The binder covers a largely helical face of a phage tail assembly protein from Moraxellaceae, where leucine, valine and phenylalanine side chains form a greasy surface alongside a few polar and charged residues. The binder is a nanobody, and each chain is numbered sequentially, without an antibody numbering scheme. All structures and binding effects here are computed rather than measured, and may be mistaken.

Target sequence: MSKDNQTQELPAATVQNPDLETVTLDTPIVRGDTVISQITIRKPKAGSLRGLSLTDVLKLEFDAIAKLVPRVASPVLVEHDLADMDLADFTKVATAVVGFFASPAERAKAKANLESQSA

Starting nanobody: QVQLVESGGGSVQPGGSLRLSCVVSGYTPNIFYMGWFRQVPGKGLEWVSGIFLAAGFTYYADSVKGRFTISQDNAKNTVYLQMNSLKPEDTAMYYCAAKTLSSFSSGGFDYWGKGTQVTVSS

Here is the predicted structure of the unmutated complex.
């Protein structure tokens, strides 16, 4: 009668936490005894942009990114942490936060490309 | 030295289309973001569109969203701006610009093209 071929969901890695993006720092932030080597970025909401220009964020103005990231990062960061960050790590953090403003199709494609490069 | 050269500008009637090209010459592996800007004489630069080269994320100013498409061809070291449904308000000198890791914290773009004129008139 029927061989039920149910359509399966996309792989878990592509949709598990669509509102979170985790960044591993090559150069950890050190505060006294605390070492931060991984930052989780939460999807910004309209309130996250209070006092900021979305245009400045999308064209990667440093002051805009340095104010936005602390509002959406865990563990807690301040602007000084962004100012002292290794440039390669800062670029990863900035890409993670602005990636939430990309289209769903572009986000899915970027995630798929990263996973296909992982061995 | 990195050089950016725009092409594809010209005159077109309202509703028409143009495709701008920005060819990157000179080698640098540290360009991670490219943008298109435009300027009407006597006014400031207006950001139009940007692309993260590695991730492929594209962004647009509200004034062009849905009409313009930024894209890249890595094999030709070229970034494009497809401009559809052109309006007289899109008349401007169009510039491509590149942001490297060294300019990221300064907020600016390291390299700029010379520009290509787009004129939309009936």
């Amino acid at each position: 009668m029927s061989k039920d071929n149910q359509t399966q969901e996309l792989p878990a890695a592509t949709v598990q936490n669509p509102d979170l993006e985790t960044v591993t720092l090559d150069t950890p932030i050190v505060r006294g005894d605390t070492v931060i080597s991984q930052i989780t970025i939460r999807k910004p909401k309209a309130g996250s942009l209070r006092g900021l220009s979305l245009t400045d964020v999308l064209k990667l103005e440093f002051d805009a990114i340095a104010k936005l990231v602390p509002r959406v990062a865990s563990p807690v960061l301040v602007e000084h942490d962004l100012a002292d960050m290794d440039l390669a790590d800062f670029t990863k953090v900035a890409t993670a936060v602005v990636g939430f403003f990309a289209s769903p199709a572009e986000r899915a494609k970027a995630k798929a490309n990263l996973e296909s490069q992982s061995a | 030295q990195v050089q950016l050269v725009e092409s594809g500008g010209g005159s077109v009637q309202p509703g028409g289309s143009l495709r701008l090209s920005c060819v990157v010459s000179g080698y640098t592996p540290n360009i991670f973001y490219m943008g298109w800007f435009r300027q009407v004489p006597g006014k400031g630069l207006e950001w139009v569109s940007g692309i993260f080269l590695a991730a492929g994320f594209t962004y647009y100013a509200d004034s062009v969203k849905g009409r313009f498409t930024i894209s890249q061809d890595n094999a030709k070291n070229t970034v494009y701006l497809q401009m559809n449904s052109l309006k007289p308000e899109d008349t401007a000198m169009y510039y491509c610009a590149a942001k490297t890791l060294s300019s990221f914290s300064s907020g600016g773009f390291d390299y700029w093209g010379k520009g290509t004129q787009v004129t939309v008139s009936s």

Each design is made from the baseline, the best sequence so far, and compared with it. The first pairs p.Ala55Leu with p.Gly56Arg in CDR2, where the old residues only graze target Ala110 and Glu106, respectively. Predicted affinity rises, and both swaps enter the baseline. Leu55 brushes target Thr95 and Ala110, while Arg56 stays at the fringe of Glu106. Such light contacts do not explain the gain or show which swap matters.

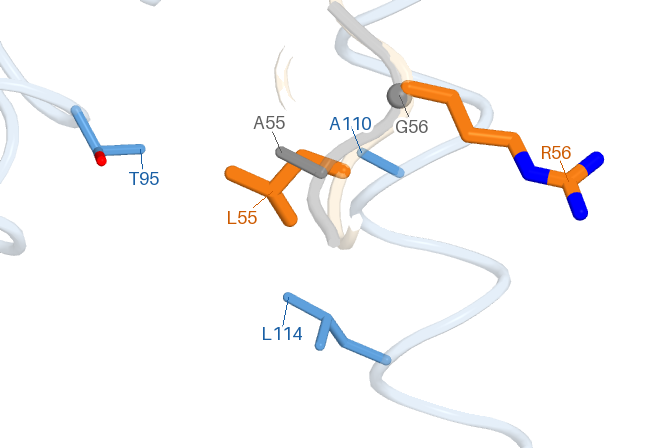
The swaps p.Ala55Leu and p.Gly56Arg, with old side chains in gray, new ones in orange, and target Thr95, Ala110 and Leu114 in blue. Dashes in these pictures mark polar contacts in a single prediction; some don't hold up in repeat predictions, and the text doesn't count them.

In CDR1, p.Tyr33Gly removes a side chain that hydrogen-bonds to the backbone of target Leu58 and rests against Leu60. The swap is predicted to weaken binding greatly and is dropped. The complex can no longer be modelled reliably, probably because glycine supplies neither the ring nor the hydroxyl.

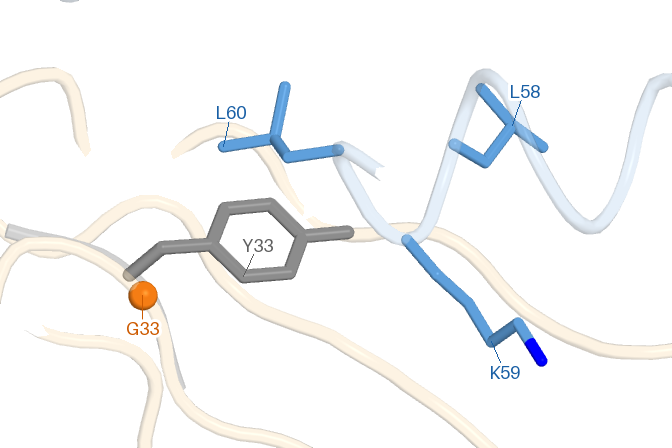
The site of p.Tyr33Gly beside target Leu58, Lys59 and Leu60.

The next design combines p.Tyr59Leu in CDR2 with p.Phe104Tyr in CDR3. Tyr59 lies against target Leu58, Val98, Phe101 and Ala102 and hydrogen-bonds to the Val98 backbone, while Phe104 meets target Leu60 and Phe90. The pair comes out far behind in the prediction, so the baseline stands. Its placement on the target is uncertain. Losing a hydrogen bond at one site or adding a hydroxyl among nonpolar groups at the other could each be costly.

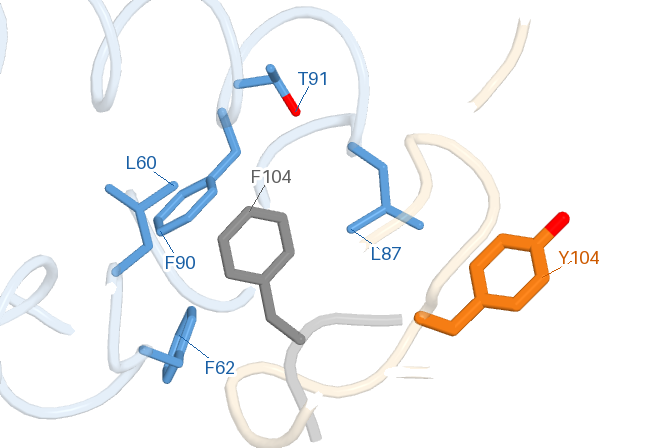
The swap p.Phe104Tyr, overlaid on the baseline pose near target Leu60, Phe62, Leu87, Phe90 and Thr91.

With p.Phe104Arg, only the ring that contacts target Leu60 and Phe90 is replaced. The result is a large predicted loss, and Phe104 stays. No dependable binding geometry emerges, plausibly because a charged group is expensive to bury in this hydrophobic patch.

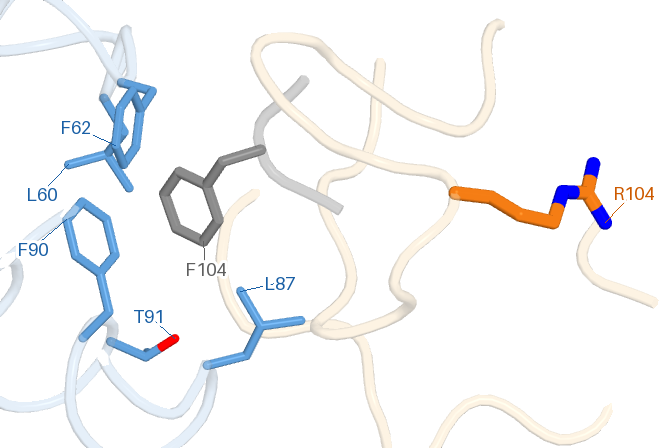
The swap p.Phe104Arg, laid onto the baseline pose among target Leu60, Phe62, Leu87, Phe90 and Thr91.

Nearby in CDR3, p.Leu101Trp enlarges a residue that leans on target Thr91. Predicted affinity falls sharply, and the swap is discarded. The new contacts cannot be assigned with confidence, but the rigid indole may be too bulky for the space that leucine occupies.

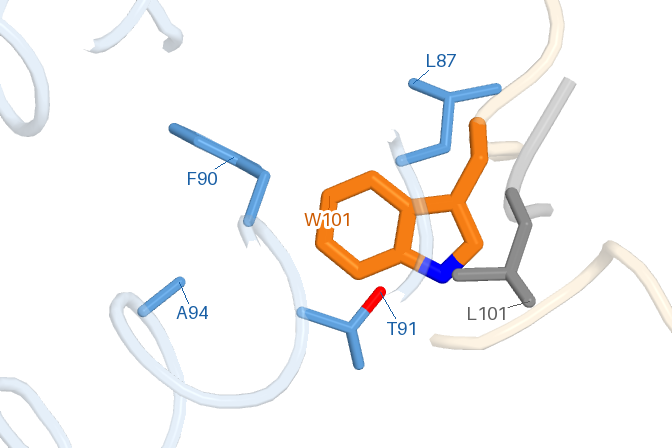
A view of p.Leu101Trp with target Leu87, Phe90, Thr91 and Ala94.

The swap p.Tyr59Asn puts a short amide in place of the ring that spans target Leu58, Val98, Phe101 and Ala102 and bonds to the Val98 backbone. It is predicted to weaken binding substantially, so tyrosine remains. The model finds no convincing pose. Asparagine can form hydrogen bonds, but it probably lacks the reach for this one and covers much less nonpolar surface.

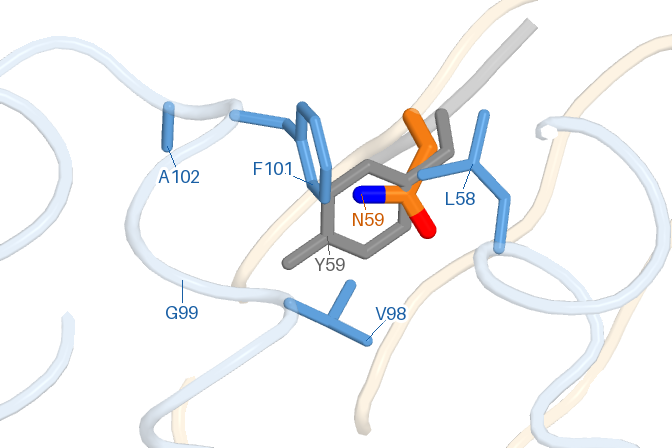
The site of p.Tyr59Asn with target Leu58, Val98, Phe101 and Ala102.

Also in CDR2, p.Phe57Tyr adds a hydroxyl to a ring nestled against target Gly99, Ala102, Glu106, Arg107 and Ala110. This design comes out behind in the prediction and is not kept. Its pose is unresolved, though one possibility is that the hydroxyl finds neither room nor a hydrogen-bond partner.

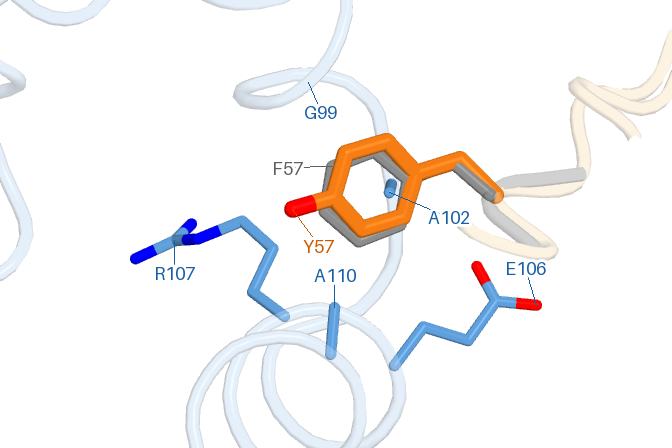
The swap p.Phe57Tyr among target Gly99, Ala102, Glu106, Arg107 and Ala110.

Four swaps then arrive together: p.Thr58Val, p.Tyr59Asn, p.Lys99Ser and p.Ser103Ile. Thr58 hydrogen-bonds to target Glu106 through both backbone and side chain, and Tyr59 holds the patch around target Val98. In CDR3, Lys99 lies against target Leu60 and bonds to its backbone, while Ser103 has no lasting contact. The predicted loss is large, and none is carried forward. Without a trustworthy pose the effects are hard to separate, but p.Tyr59Asn, already costly alone, could be enough.

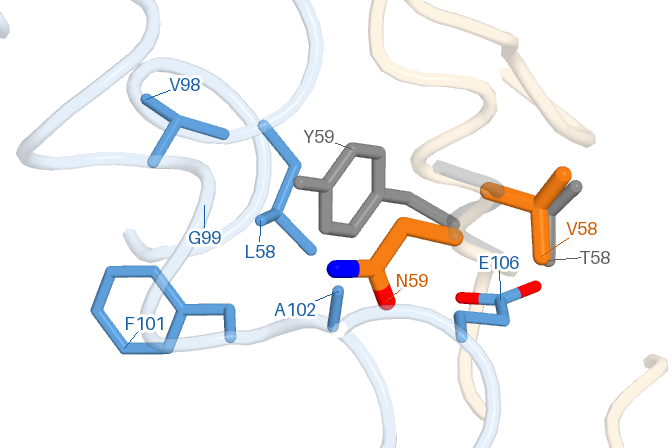
The swaps p.Tyr59Asn and p.Thr58Val, superimposed on the baseline pose near target Leu58, Val98, Phe101 and Glu106.

Another design joins p.Arg56Thr and p.Thr58Asn. Both old residues face target Glu106, with Arg56 just reaching it and Thr58 packed and hydrogen-bonded against it. Predicted affinity falls steeply, leaving the baseline as it is. The nanobody has no well-defined placement. Disturbing the Thr58 hydrogen bonds is a reasonable explanation, although neither swap is tested alone.

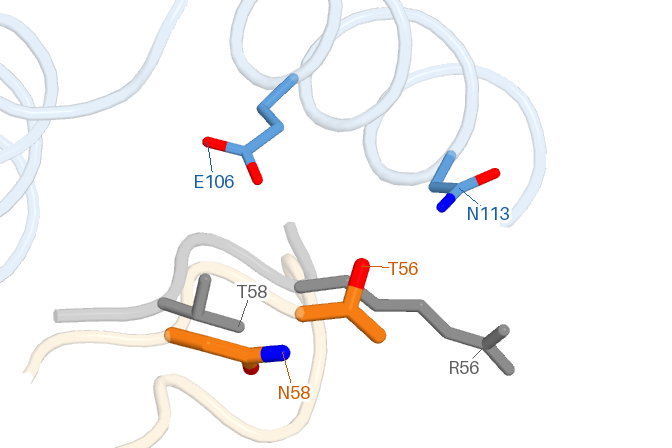
The swaps p.Thr58Asn and p.Arg56Thr with target Glu106 and Asn113.

In CDR3, p.Ser105Arg lengthens a residue that makes no consistent contact with the target. The swap is predicted to strengthen binding and joins the baseline. Arg105 has no stable partner in this model either, so direct contacts do not account for the gain. Longer-range attraction to acidic target residues such as Asp84 may contribute.

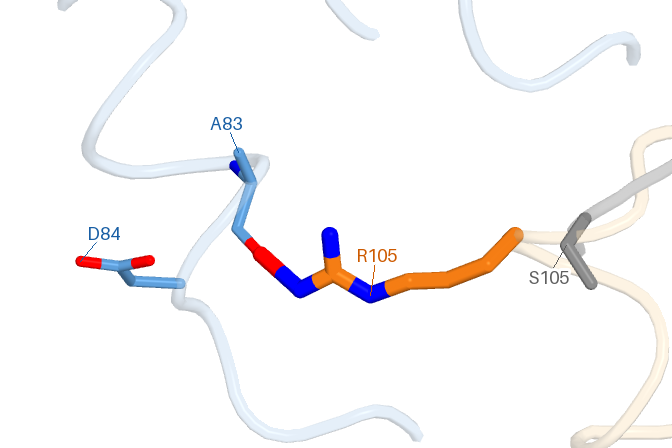
The site of p.Ser105Arg with target Ala83 and Asp84.

Back in CDR2, p.Phe52Leu trims a side chain that presses on target Leu60, Thr95 and Val98. This brings a predicted gain, and Leu52 is kept. It touches the same residues only lightly, but other contacts appear: binder Phe104 meets target Ala94, binder Arg105 meets target Phe62, and the backbone of binder Gly108 hydrogen-bonds to target Glu61. Binder Tyr59 loses its packing against target Val98. The smaller residue may let CDR3 settle closer.

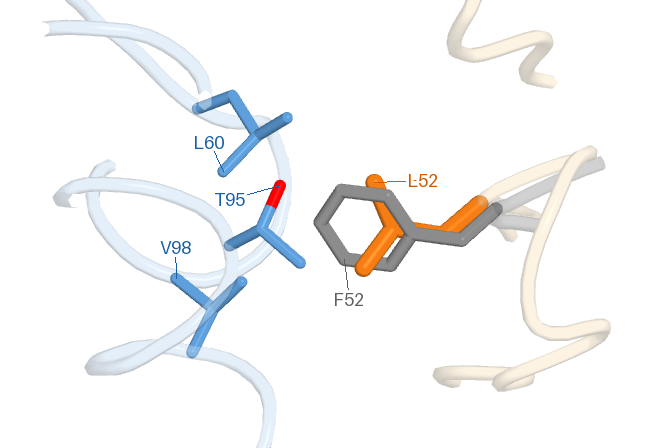
The swap p.Phe52Leu facing target Leu60, Thr95 and Val98.

The next design spans all three CDRs with p.Phe32Gln, p.Ala54Pro, p.Phe104Leu and p.Gly107Ser. Phe32 rests on target Leu60 and Thr91, and Phe104 on those residues plus Phe90 and Ala94. Ala54 has no regular partner, and Gly107 skims target Glu61. The combination comes out ahead in the prediction and becomes the baseline.

Gln32 now only grazes target Thr91, Leu104 keeps target Phe90 and Thr91, and Pro54 and Ser107 remain as peripheral as their predecessors. Elsewhere, binder Tyr33, Leu52 and Leu55 gain packing against target Leu58, Leu60 and Ala110, respectively. Shedding two rings may allow a snugger fit, but no single swap can take the credit.

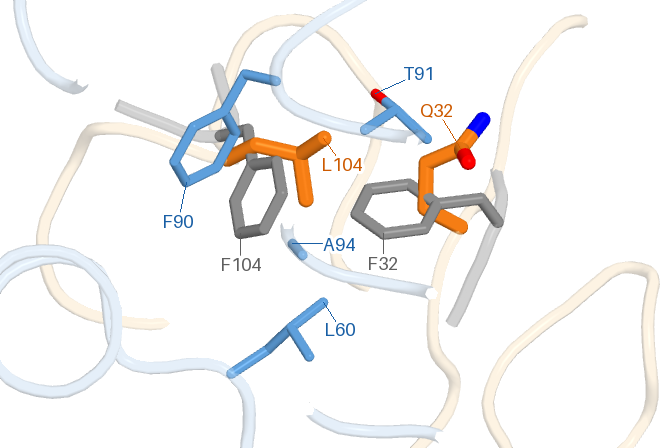
The swaps p.Phe104Leu and p.Phe32Gln with target Leu60, Phe90, Thr91 and Ala94.

On its own, p.Tyr59Leu replaces the tyrosine that contacts target Leu58, Val98, Phe101 and Ala102 and bonds to the Val98 backbone. A large predicted loss follows, and the swap is set aside. Leucine still reaches Leu58, Val98 and Phe101, but gives up Ala102 and the hydrogen bond. Binder Thr58 loses its backbone bond and packing with target Glu106, and binder Arg105 leaves target Phe90, although binder Phe57 picks up target Thr95. Hydrophobicity alone seems insufficient here: tyrosine's length and hydroxyl probably also hold its neighbors in position.

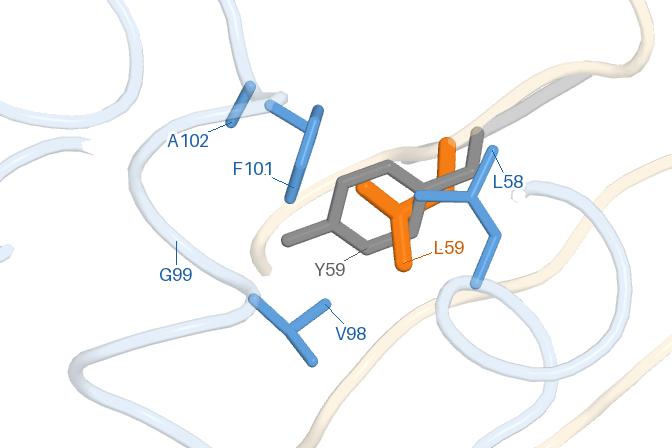
A view of p.Tyr59Leu with target Leu58, Val98, Phe101 and Ala102.

With p.Phe57Lys, a flexible, charged chain replaces the ring lying along target Gly99, Ala102, Glu106, Arg107 and Ala110. Binding is predicted to weaken markedly, so Phe57 stays. No reliable pose is found. Any attraction to Glu106 apparently cannot make up for the loss of a flat, nonpolar face.

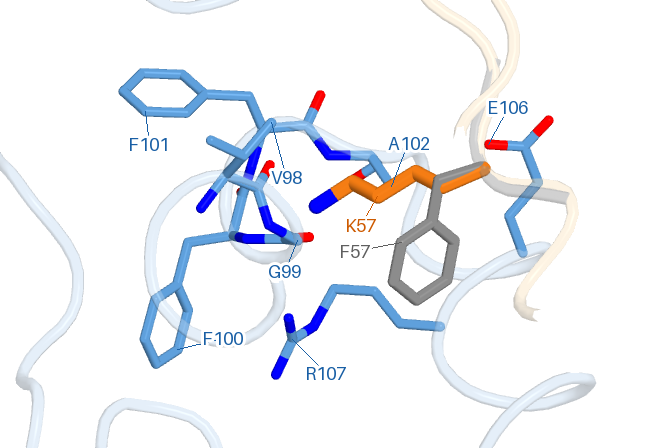
The swap p.Phe57Lys, overlaid on the baseline pose near target Gly99, Ala102, Glu106 and Arg107.

A further design combines p.Tyr33Ile, p.Leu52Phe, p.Phe57Trp and p.Ser107Thr. Tyr33 covers target Leu58 to Leu60 and bonds to the Leu58 backbone, and Leu52 sits against target Leu60, Thr95 and Val98. Phe57 occupies its site between target Gly99 and Ala110, while Ser107 brushes target Glu61. The design finishes far behind in the prediction and is not adopted. Its contacts are too uncertain to read, but the lost tyrosine hydrogen bond and added bulk at positions 52 and 57 are plausible causes.

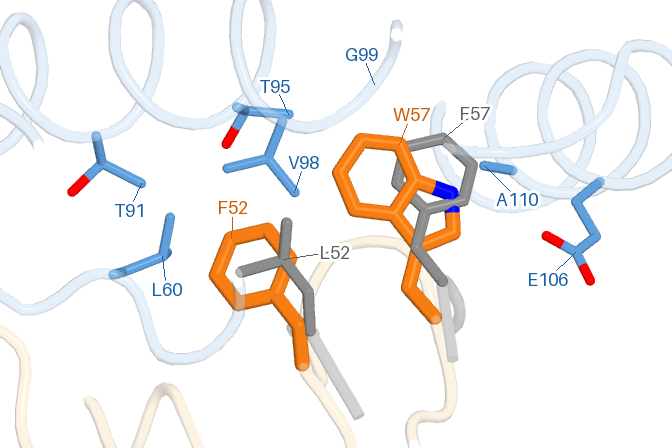
The swaps p.Phe57Trp and p.Leu52Phe with target Leu60, Thr95, Val98, Gly99, Glu106 and Ala110.

The best design overall carries p.Phe32Gln, p.Phe52Leu, p.Ala54Pro, p.Ala55Leu, p.Gly56Arg, p.Phe104Leu, p.Ser105Arg and p.Gly107Ser. It comes out far ahead of the starting nanobody in the prediction, with a confidently modelled interface. Here binder Arg105 lies against target Phe62, Ala83, Leu87 and Phe90 and hydrogen-bonds to the backbones of Leu82, Ala83 and Met85. Binder Leu55 reaches target Ala110 and Leu114, and the unchanged framework residue Trp47 still covers target Thr55, Leu58 and Lys59.

Final nanobody: QVQLVESGGGSVQPGGSLRLSCVVSGYTPNIQYMGWFRQVPGKGLEWVSGILLPLRFTYYADSVKGRFTISQDNAKNTVYLQMNSLKPEDTAMYYCAAKTLSSLRSSGFDYWGKGTQVTVSS

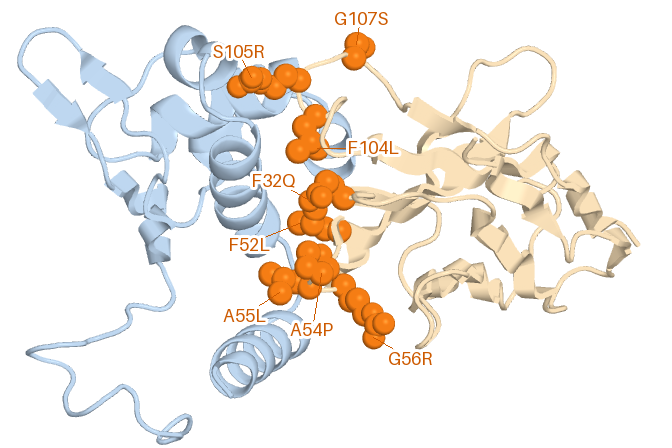
The whole final complex, with the target in pale blue, the binder in pale orange and side chains that differ from the start as orange spheres.

Against this target, the predictions favor tyrosines at binder positions 33 and 59, each combining ring packing with a hydrogen bond to the target backbone. They also favor phenylalanine at 57 and, on less direct evidence, threonine at 58 to engage target Glu106. Moderately sized nonpolar residues suit the surrounding surface: leucine is preferred to phenylalanine at 52 and to tryptophan at 101, and fits at 55 and 104 in combination with other swaps. Arginine at 105 offers a long side chain that can both pack and reach target backbone groups. The changes to avoid, by these predictions, are stripping either tyrosine of its ring and hydroxyl, placing positive charge at 57 or 104, adding a hydroxyl at 57, and putting a bulky ring at 101.